The binder covered a surface with two parts on the Pcc1-like subunit of the KEOPS complex from Metallosphaera. One was the edge of a beta strand, which paired with the binder's first strand. The other was a helical face of mixed hydrophobic and charged side chains, which met the binder's second helix.

The target sequence: MIQRIRLEISTENPSEILNAIQVDNVELPEGMTIKMKENEKGVEIIVEMRYTDPRSILTLRNTVDEILEHVEMLERVLKSDSKL

The starting minibinder, 93 residues long: SQNVVFPADAPLRRAEFVVEVEEPGMSEETKQAIKREFENLYEKLLRLRTFRIEKFEIELLENGVKLTLTVLGVREGLREAQRELEKVLFRIQ

Modelled complex:
């Protein structure tokens, strides 16, 4: 069984988001791949999981939620960069 | 026909979930059972108010079944849609 999730993230800071996610996400669970691409509207993130064990299903959801949480935190930091 | 209300100040995200369930020699009975599980998922997703369904497509393959689900919502809505999908995948295994 293969599940693929394609996230479309609209942002004014696509390069900053890509760089930070790549640096922080160096170890992936077995069977998982993450691909990221900048586009005109922001960032596209593709998370793919091959699994034969139902326990692996929870790993994909947690990974996606962590990515989105990280994006939200980065965007809050970038918006408040004038208030150091 | 969903009645979805998005929070004004939360970022909206679009997520496309593609699930492929394939095995050599999958019976037509098994394919129809998986399709029925995905149809039941659609009805459950329609009751949730935290995302909008933009695409829900079930495709019968020679040796499997493919679901394409696209949703638009805030992070919590995407997590909720994904959770419902996972419950179905857990049953199908």
């Amino acid at each position: 069984m293969i599940q693929r999730i394609r996230l479309e993230i609209s942002t004014e800071n696509p390069s900053e988001i890509l760089n930070a996610i790549q640096v922080d996400n160096v170890e992936l669970p077995e069977g998982m791949t993450i691909k990221m691409k900048e586009n005109e509207k922001g960032v596209e993130i593709i998370v793919e999981m091959r699994y034969t064990d139902p326990r692996s299903i929870l790993t994909l959801r947690n990974t996606v939620d962590e990515i989105l949480e990280h994006v939200e935190m980065l965007e809050r930091v970038l918006k408040s960069d004038s208030k150091l | 026909s969903q009645n979805v209300v998005f929070p004004a100040d939360a970022p909206l995200r679009r997520a496309e979930f593609v699930v492929e369930v394939e095995e050599p020699g999958m019976s037509e009975e098994t394919k129809q059972a998986i399709k029925r599980e995905f149809e039941n998922l659609y009805e459950k997703l329609l009751r949730l108010r935290t995302f909008r369904i933009e695409k829900f497509e079930i495709e019968l393959l020679e040796n499997g079944v493919k679901l394409t689900l696209t949703v638009l919502g805030v992070r919590e809505g995407l997590r909720e849609a994904q959770r419902e999908l996972e419950k179905v995948l857990f049953r199908i295994q």

All structures and outcomes here were computed, not measured. Each round made substitutions in the best design so far and was judged against it.

Round 1 combined Val19Phe/Arg75Ala/Gln82Met. Val19, on the binder's strand, touched target Met1 and Gln3. On the helix, Arg75 formed salt bridges with target Asp65, Glu69 and Glu72, and Gln82 lay against target Arg61. Predicted binding hardly changed, so the starting design stayed. Phe19 reached target Ile57 and Leu60 and Met82 added target Val64, while Ala75 lost the bridges. The new packing may have offset the lost charge pairs.

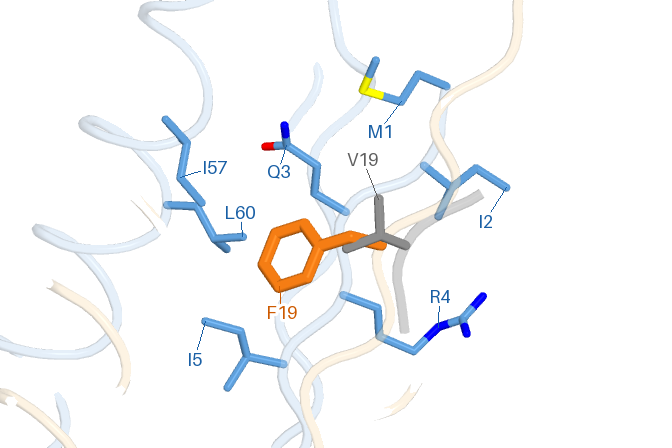
Val19Phe near target Met1, Gln3, Ile57 and Leu60, with the old side chain gray, the new one orange and target residues blue. The close-ups each come from a single predicted structure, whose polar contacts are dashed; the text counts only contacts that most of the models share.

Round 2 made Glu20Ile, at a strand position whose backbone hydrogen-bonded to target Ile2. Per the model, it probably boosted affinity, and it was kept. The same backbone bond remained, so the contacts did not explain the gain. Isoleucine favors beta strands and may have steadied the pairing.

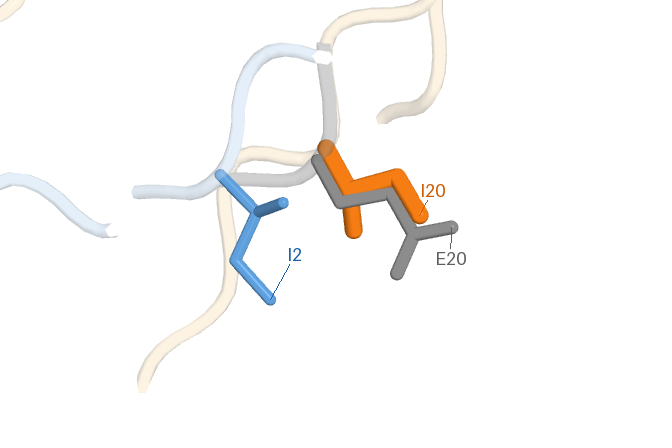
Glu20Ile beside target Ile2.

Round 3 tried Arg13Val at the other end of that strand, where arginine formed a salt bridge with target Glu75. With valine, the binder was predicted to hold the target more firmly, and the substitution was carried forward. Val13 nestled against target Leu7, Ile9 and Leu68. Nearby, binder Pro11 gained contact with target Val71 and Glu75, and binder Leu12 made a backbone hydrogen bond to target Ser10. A compact hydrophobic side chain likely suited this greasy patch and let the adjoining loop settle.

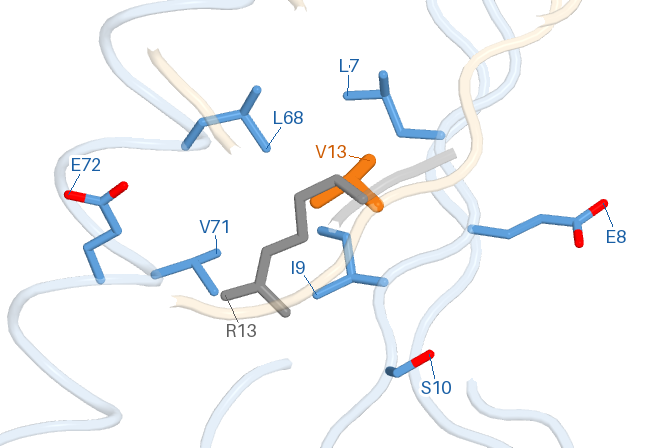
Arg13Val among target Leu7, Ile9, Leu68 and Val71.

Round 4 brought Leu12Ile/Arg79Met/Gln82His. Loop residue Leu12 had its bond to target Ser10, while on the helix Arg79 grazed target Asp65 and Gln82 touched target Arg61. With all three in place, the modelled binder plausibly bound about the same, and the set was dropped. Met79 rested on target Val64 and Asp65 and His82 hydrogen-bonded to target Gln3, but Ile12 lost the backbone bond. Gains and losses may have cancelled.

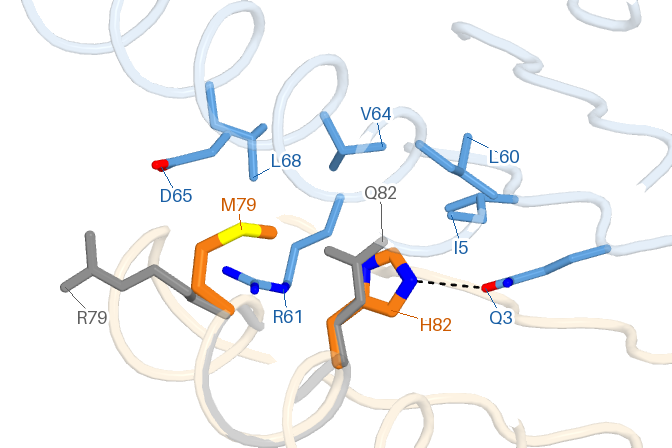
Gln82His and Arg79Met facing target Gln3, Leu60, Arg61, Val64 and Asp65.

Let's talk about Ala8Leu, made in round 5 at a loop position with no lasting target contact. It left predicted binding about where it was and was not kept. Leucine found no steady partner either, so its extra hydrophobic surface presumably added nothing to the interface.

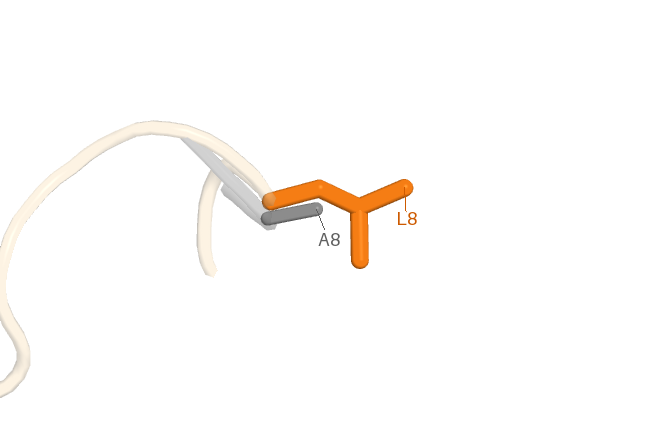
Ala8Leu, with no target residue close enough to draw.

Round 6 made Leu89Gly, late in the binder's helix, where leucine leaned on target Met1. By the model's estimate, this lowered affinity, so Leu89 stayed. Glycine only brushed target Met1 and Ile57, and binder Phe90 lost its contact with target Ile57. Removing a hydrophobic side chain probably cost packing, and glycine's flexibility may also have loosened the helix.

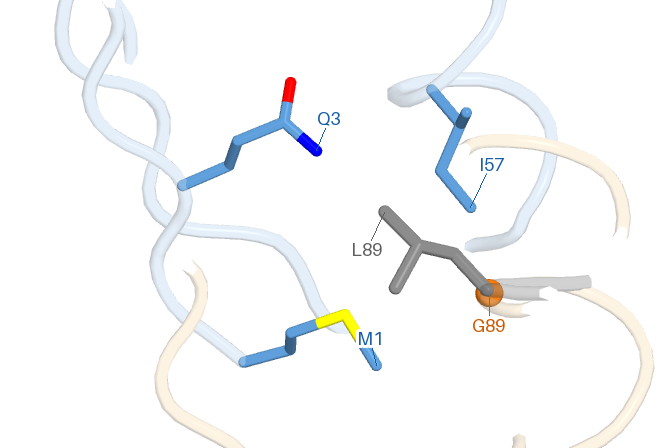
Leu89Gly near target Met1, Gln3 and Ile57.

Round 7 tested Leu85Asn, one helical turn earlier, where leucine scarcely reached target Gln3. With asparagine, the computed binder held on about as firmly, and Leu85 was retained. Asn85 formed a hydrogen bond to target Gln3. Such a bond may bring little net gain, because both partners must give up bonds to water.

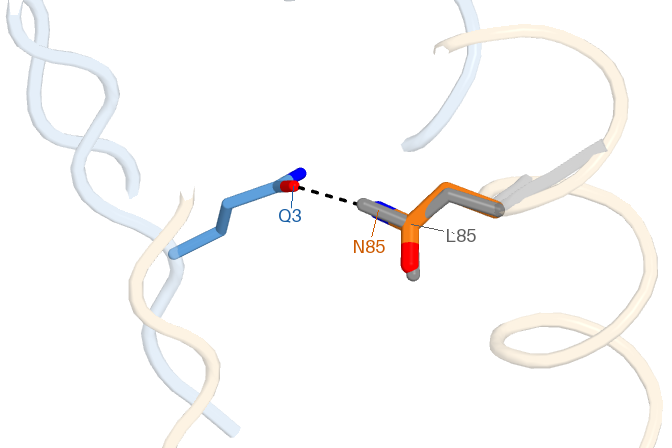
Leu85Asn beside target Gln3.

Round 8 introduced Pro11Ala in the loop before the binder's strand, where proline sat against target Val71, Glu72 and Glu75. With alanine in place, the binder was expected to bind worse, and proline stayed. Ala11 had no stable target contact, and the backbone bond between binder Leu12 and target Ser10 disappeared. Alanine was probably too small to anchor this loop.

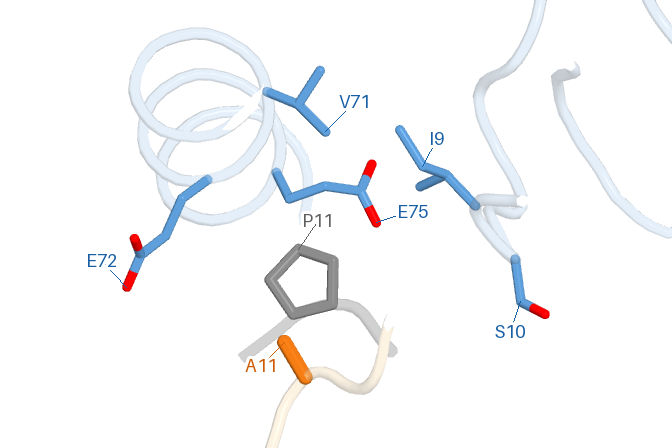
Pro11Ala near target Ser10, Val71, Glu72 and Glu75.

Next door was round 9's Ala10Arg, replacing a loop alanine that lightly touched target Glu72. It made no real difference to predicted binding and was set aside. Arg10 did form a salt bridge with that glutamate, but pinning down a long, flexible side chain may have cost about as much as the charge pair returned.

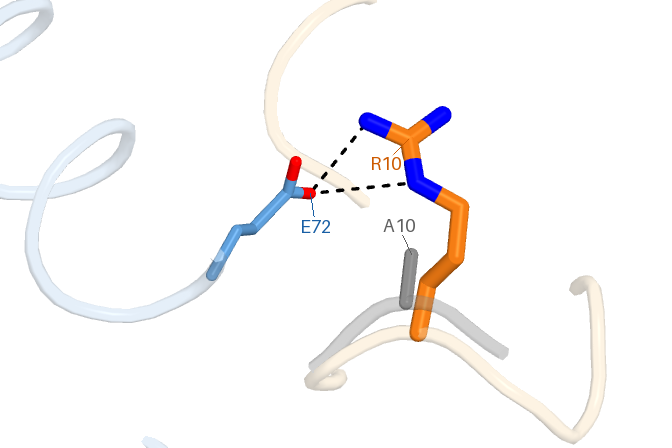
Ala10Arg beside target Glu72.

Round 10 combined Glu16Asp/Val21Lys/Arg79Met. On the strand, Glu16 held target Arg6 through a backbone hydrogen bond and a salt bridge, and Val21 touched target Met1. On the helix, Arg79 skimmed target Asp65. Per the model, the trio probably raised affinity, and all three were carried forward.

Asp16 and Lys21 kept their predecessors' contacts, while Met79 settled onto target Val64 and Asp65. Along the binder's helix, Arg75 regained a bridge to target Glu72, Leu78 met target Leu68, and Gln82 hydrogen-bonded to target Gln3. A better seated helix is a plausible reason, but no single substitution can take the credit, and Arg79Met had also been part of round 4's neutral set.

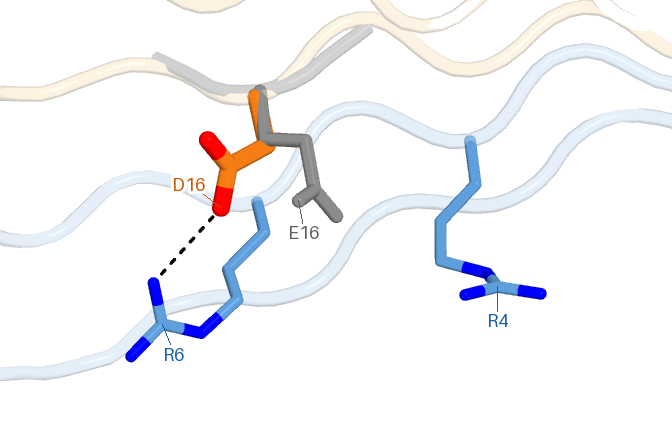
Glu16Asp near target Arg4 and Arg6.

Round 11 shortened a helix residue with Glu86Asp. The glutamate lay against target Ile57 and formed a salt bridge with target Arg61. With aspartate, the binder's predicted hold was about as firm, so Glu86 remained. Asp86 preserved both interactions, suggesting that either acid was long enough for this site.

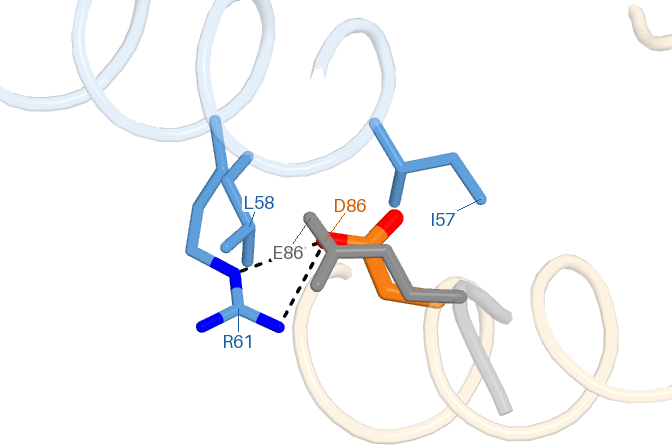
Glu86Asp facing target Ile57, Leu58 and Arg61.

Round 12 made Arg14Asn, at a strand position paired through its backbone with target Glu8. With asparagine in place, binding was computed to be much the same, and Arg14 stayed. The backbone bond survived, and because it needed no particular side chain, there was probably little to lose.

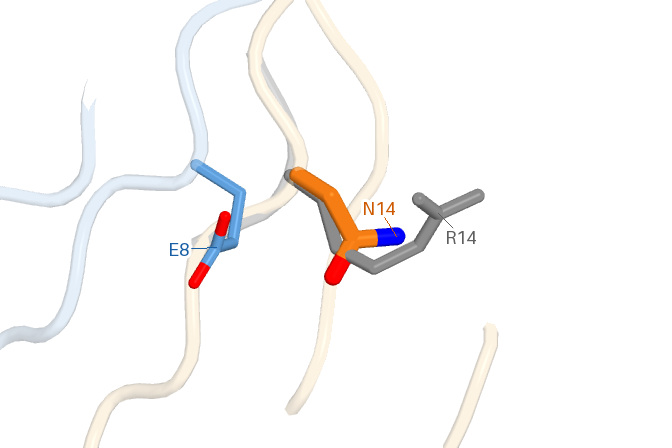
Arg14Asn beside target Glu8.

Consider round 13's Leu78Trp, at a helix position resting on target Leu68. It hurt predicted binding and was discarded. Trp78 touched more of the target, adding Arg61, Val64 and Asp65, but binder Met79 lost target Val64 and binder Pro11 lost target Val71. The bulky ring may have made room for itself at the expense of the surrounding fit.

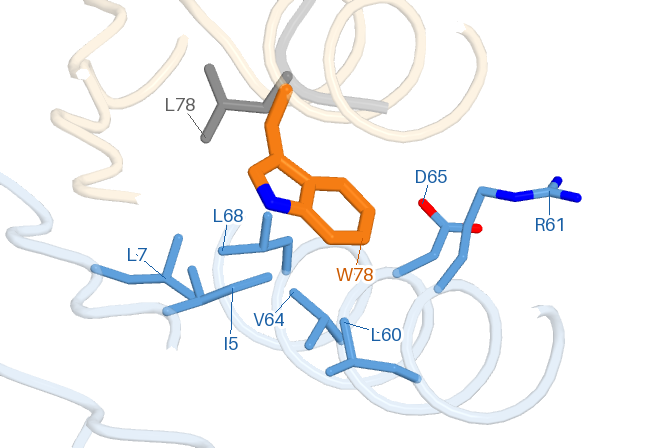
Leu78Trp among target Arg61, Val64, Asp65 and Leu68.

Round 14 returned to the loop with Pro11Arg, again replacing the proline that contacted target Val71, Glu72 and Glu75. According to the model, affinity was probably unaltered, and proline was retained. Arg11 formed a salt bridge with target Glu75 and a hydrogen bond to the backbone of target Ser10, although binder Leu12 lost its own bond to that serine. Unlike alanine, arginine seemed to supply a replacement anchor.

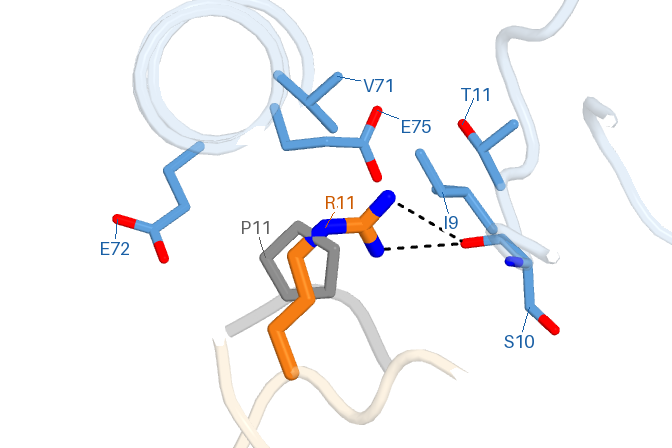
Pro11Arg near target Ser10, Val71, Glu72 and Glu75.

Round 15 tried Val18Ser, where the binder's strand shared a backbone hydrogen bond with target Arg4. With serine, the modelled binder held the target about as firmly, and Val18 stayed. The bond persisted, so this position appeared to contribute mainly through its backbone.

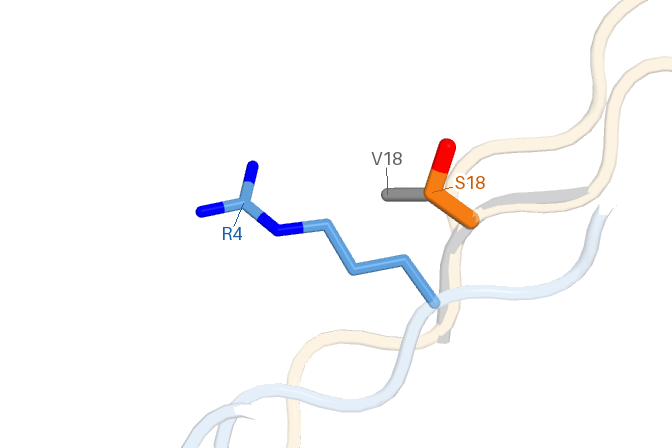
Val18Ser beside target Arg4.

Round 16 made Asp16Leu, replacing the strand aspartate that had both a backbone bond and a salt bridge to target Arg6. With leucine in place, the binder was predicted to bind about equally well, so Asp16 remained. Leu16 kept the backbone bond and lay against target Arg6 and Glu8. Packing along those side chains may have made up for the missing charge pair.

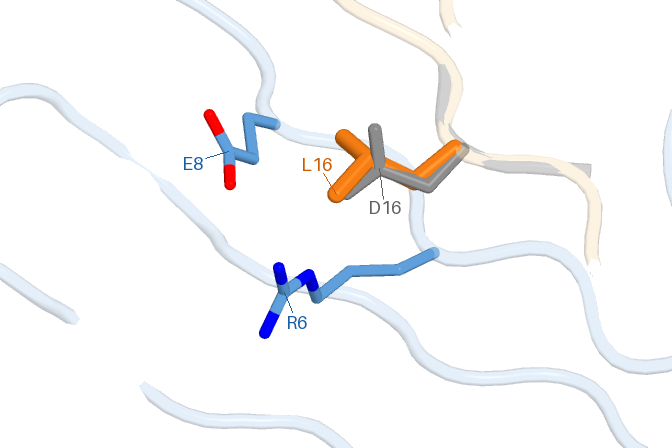
Asp16Leu near target Arg6 and Glu8.

The best design overall came from round 10 and carried Arg13Val/Glu16Asp/Glu20Ile/Val21Lys/Arg79Met. Its predicted binding was far better than that of the start, and its interface was modelled with confidence.

Its sequence: SQNVVFPADAPLVRADFVVIKEEPGMSEETKQAIKREFENLYEKLLRLRTFRIEKFEIELLENGVKLTLTVLGVREGLMEAQRELEKVLFRIQ

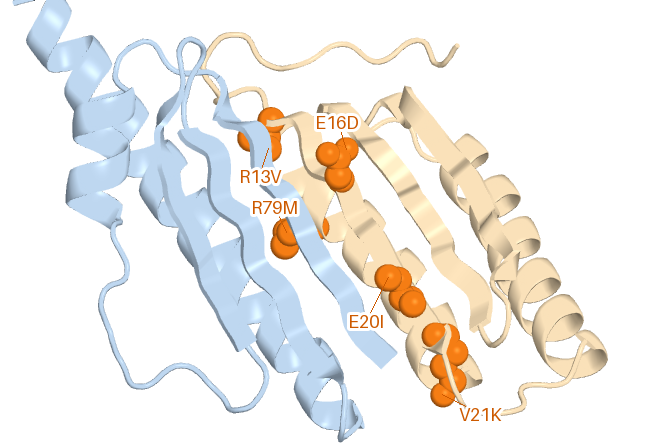
The whole final complex, with the target pale blue, the binder pale orange and the side chains that differ from the start as orange spheres.

So what did this target want? The predictions favored a binder strand, from about position 12 to 20, paired backbone to backbone with the target's edge from Ser10 to Ile2. They preferred valine to arginine at binder position 13, facing target Leu7 and Ile9, and strand-forming isoleucine to glutamate at 20. Binder positions 14, 16 and 18 tolerated quite different side chains while their backbone bonds held. Position 11 did best with a residue able to reach the target's helix near Glu75, either proline or arginine.

On the binder's helix, the favored design placed medium-sized hydrophobic residues at 78, 79 and 89, against target Leu68, Val64 and Met1 respectively, although Met79 was never tested alone. Binder Phe90 covered target Pro54, Ile57 and Leu58, either acid at 86 paired with target Arg61, and binder Arg75 faced target Asp65 and Glu72.

The predictions argued against trimming the binder's anchors to alanine at 11 or glycine at 89, and against a side chain as large as tryptophan at 78. They gave no reward for an extra hydrogen bond at 85, an extra salt bridge at 10, or a hydrophobic residue out of the target's reach at 8.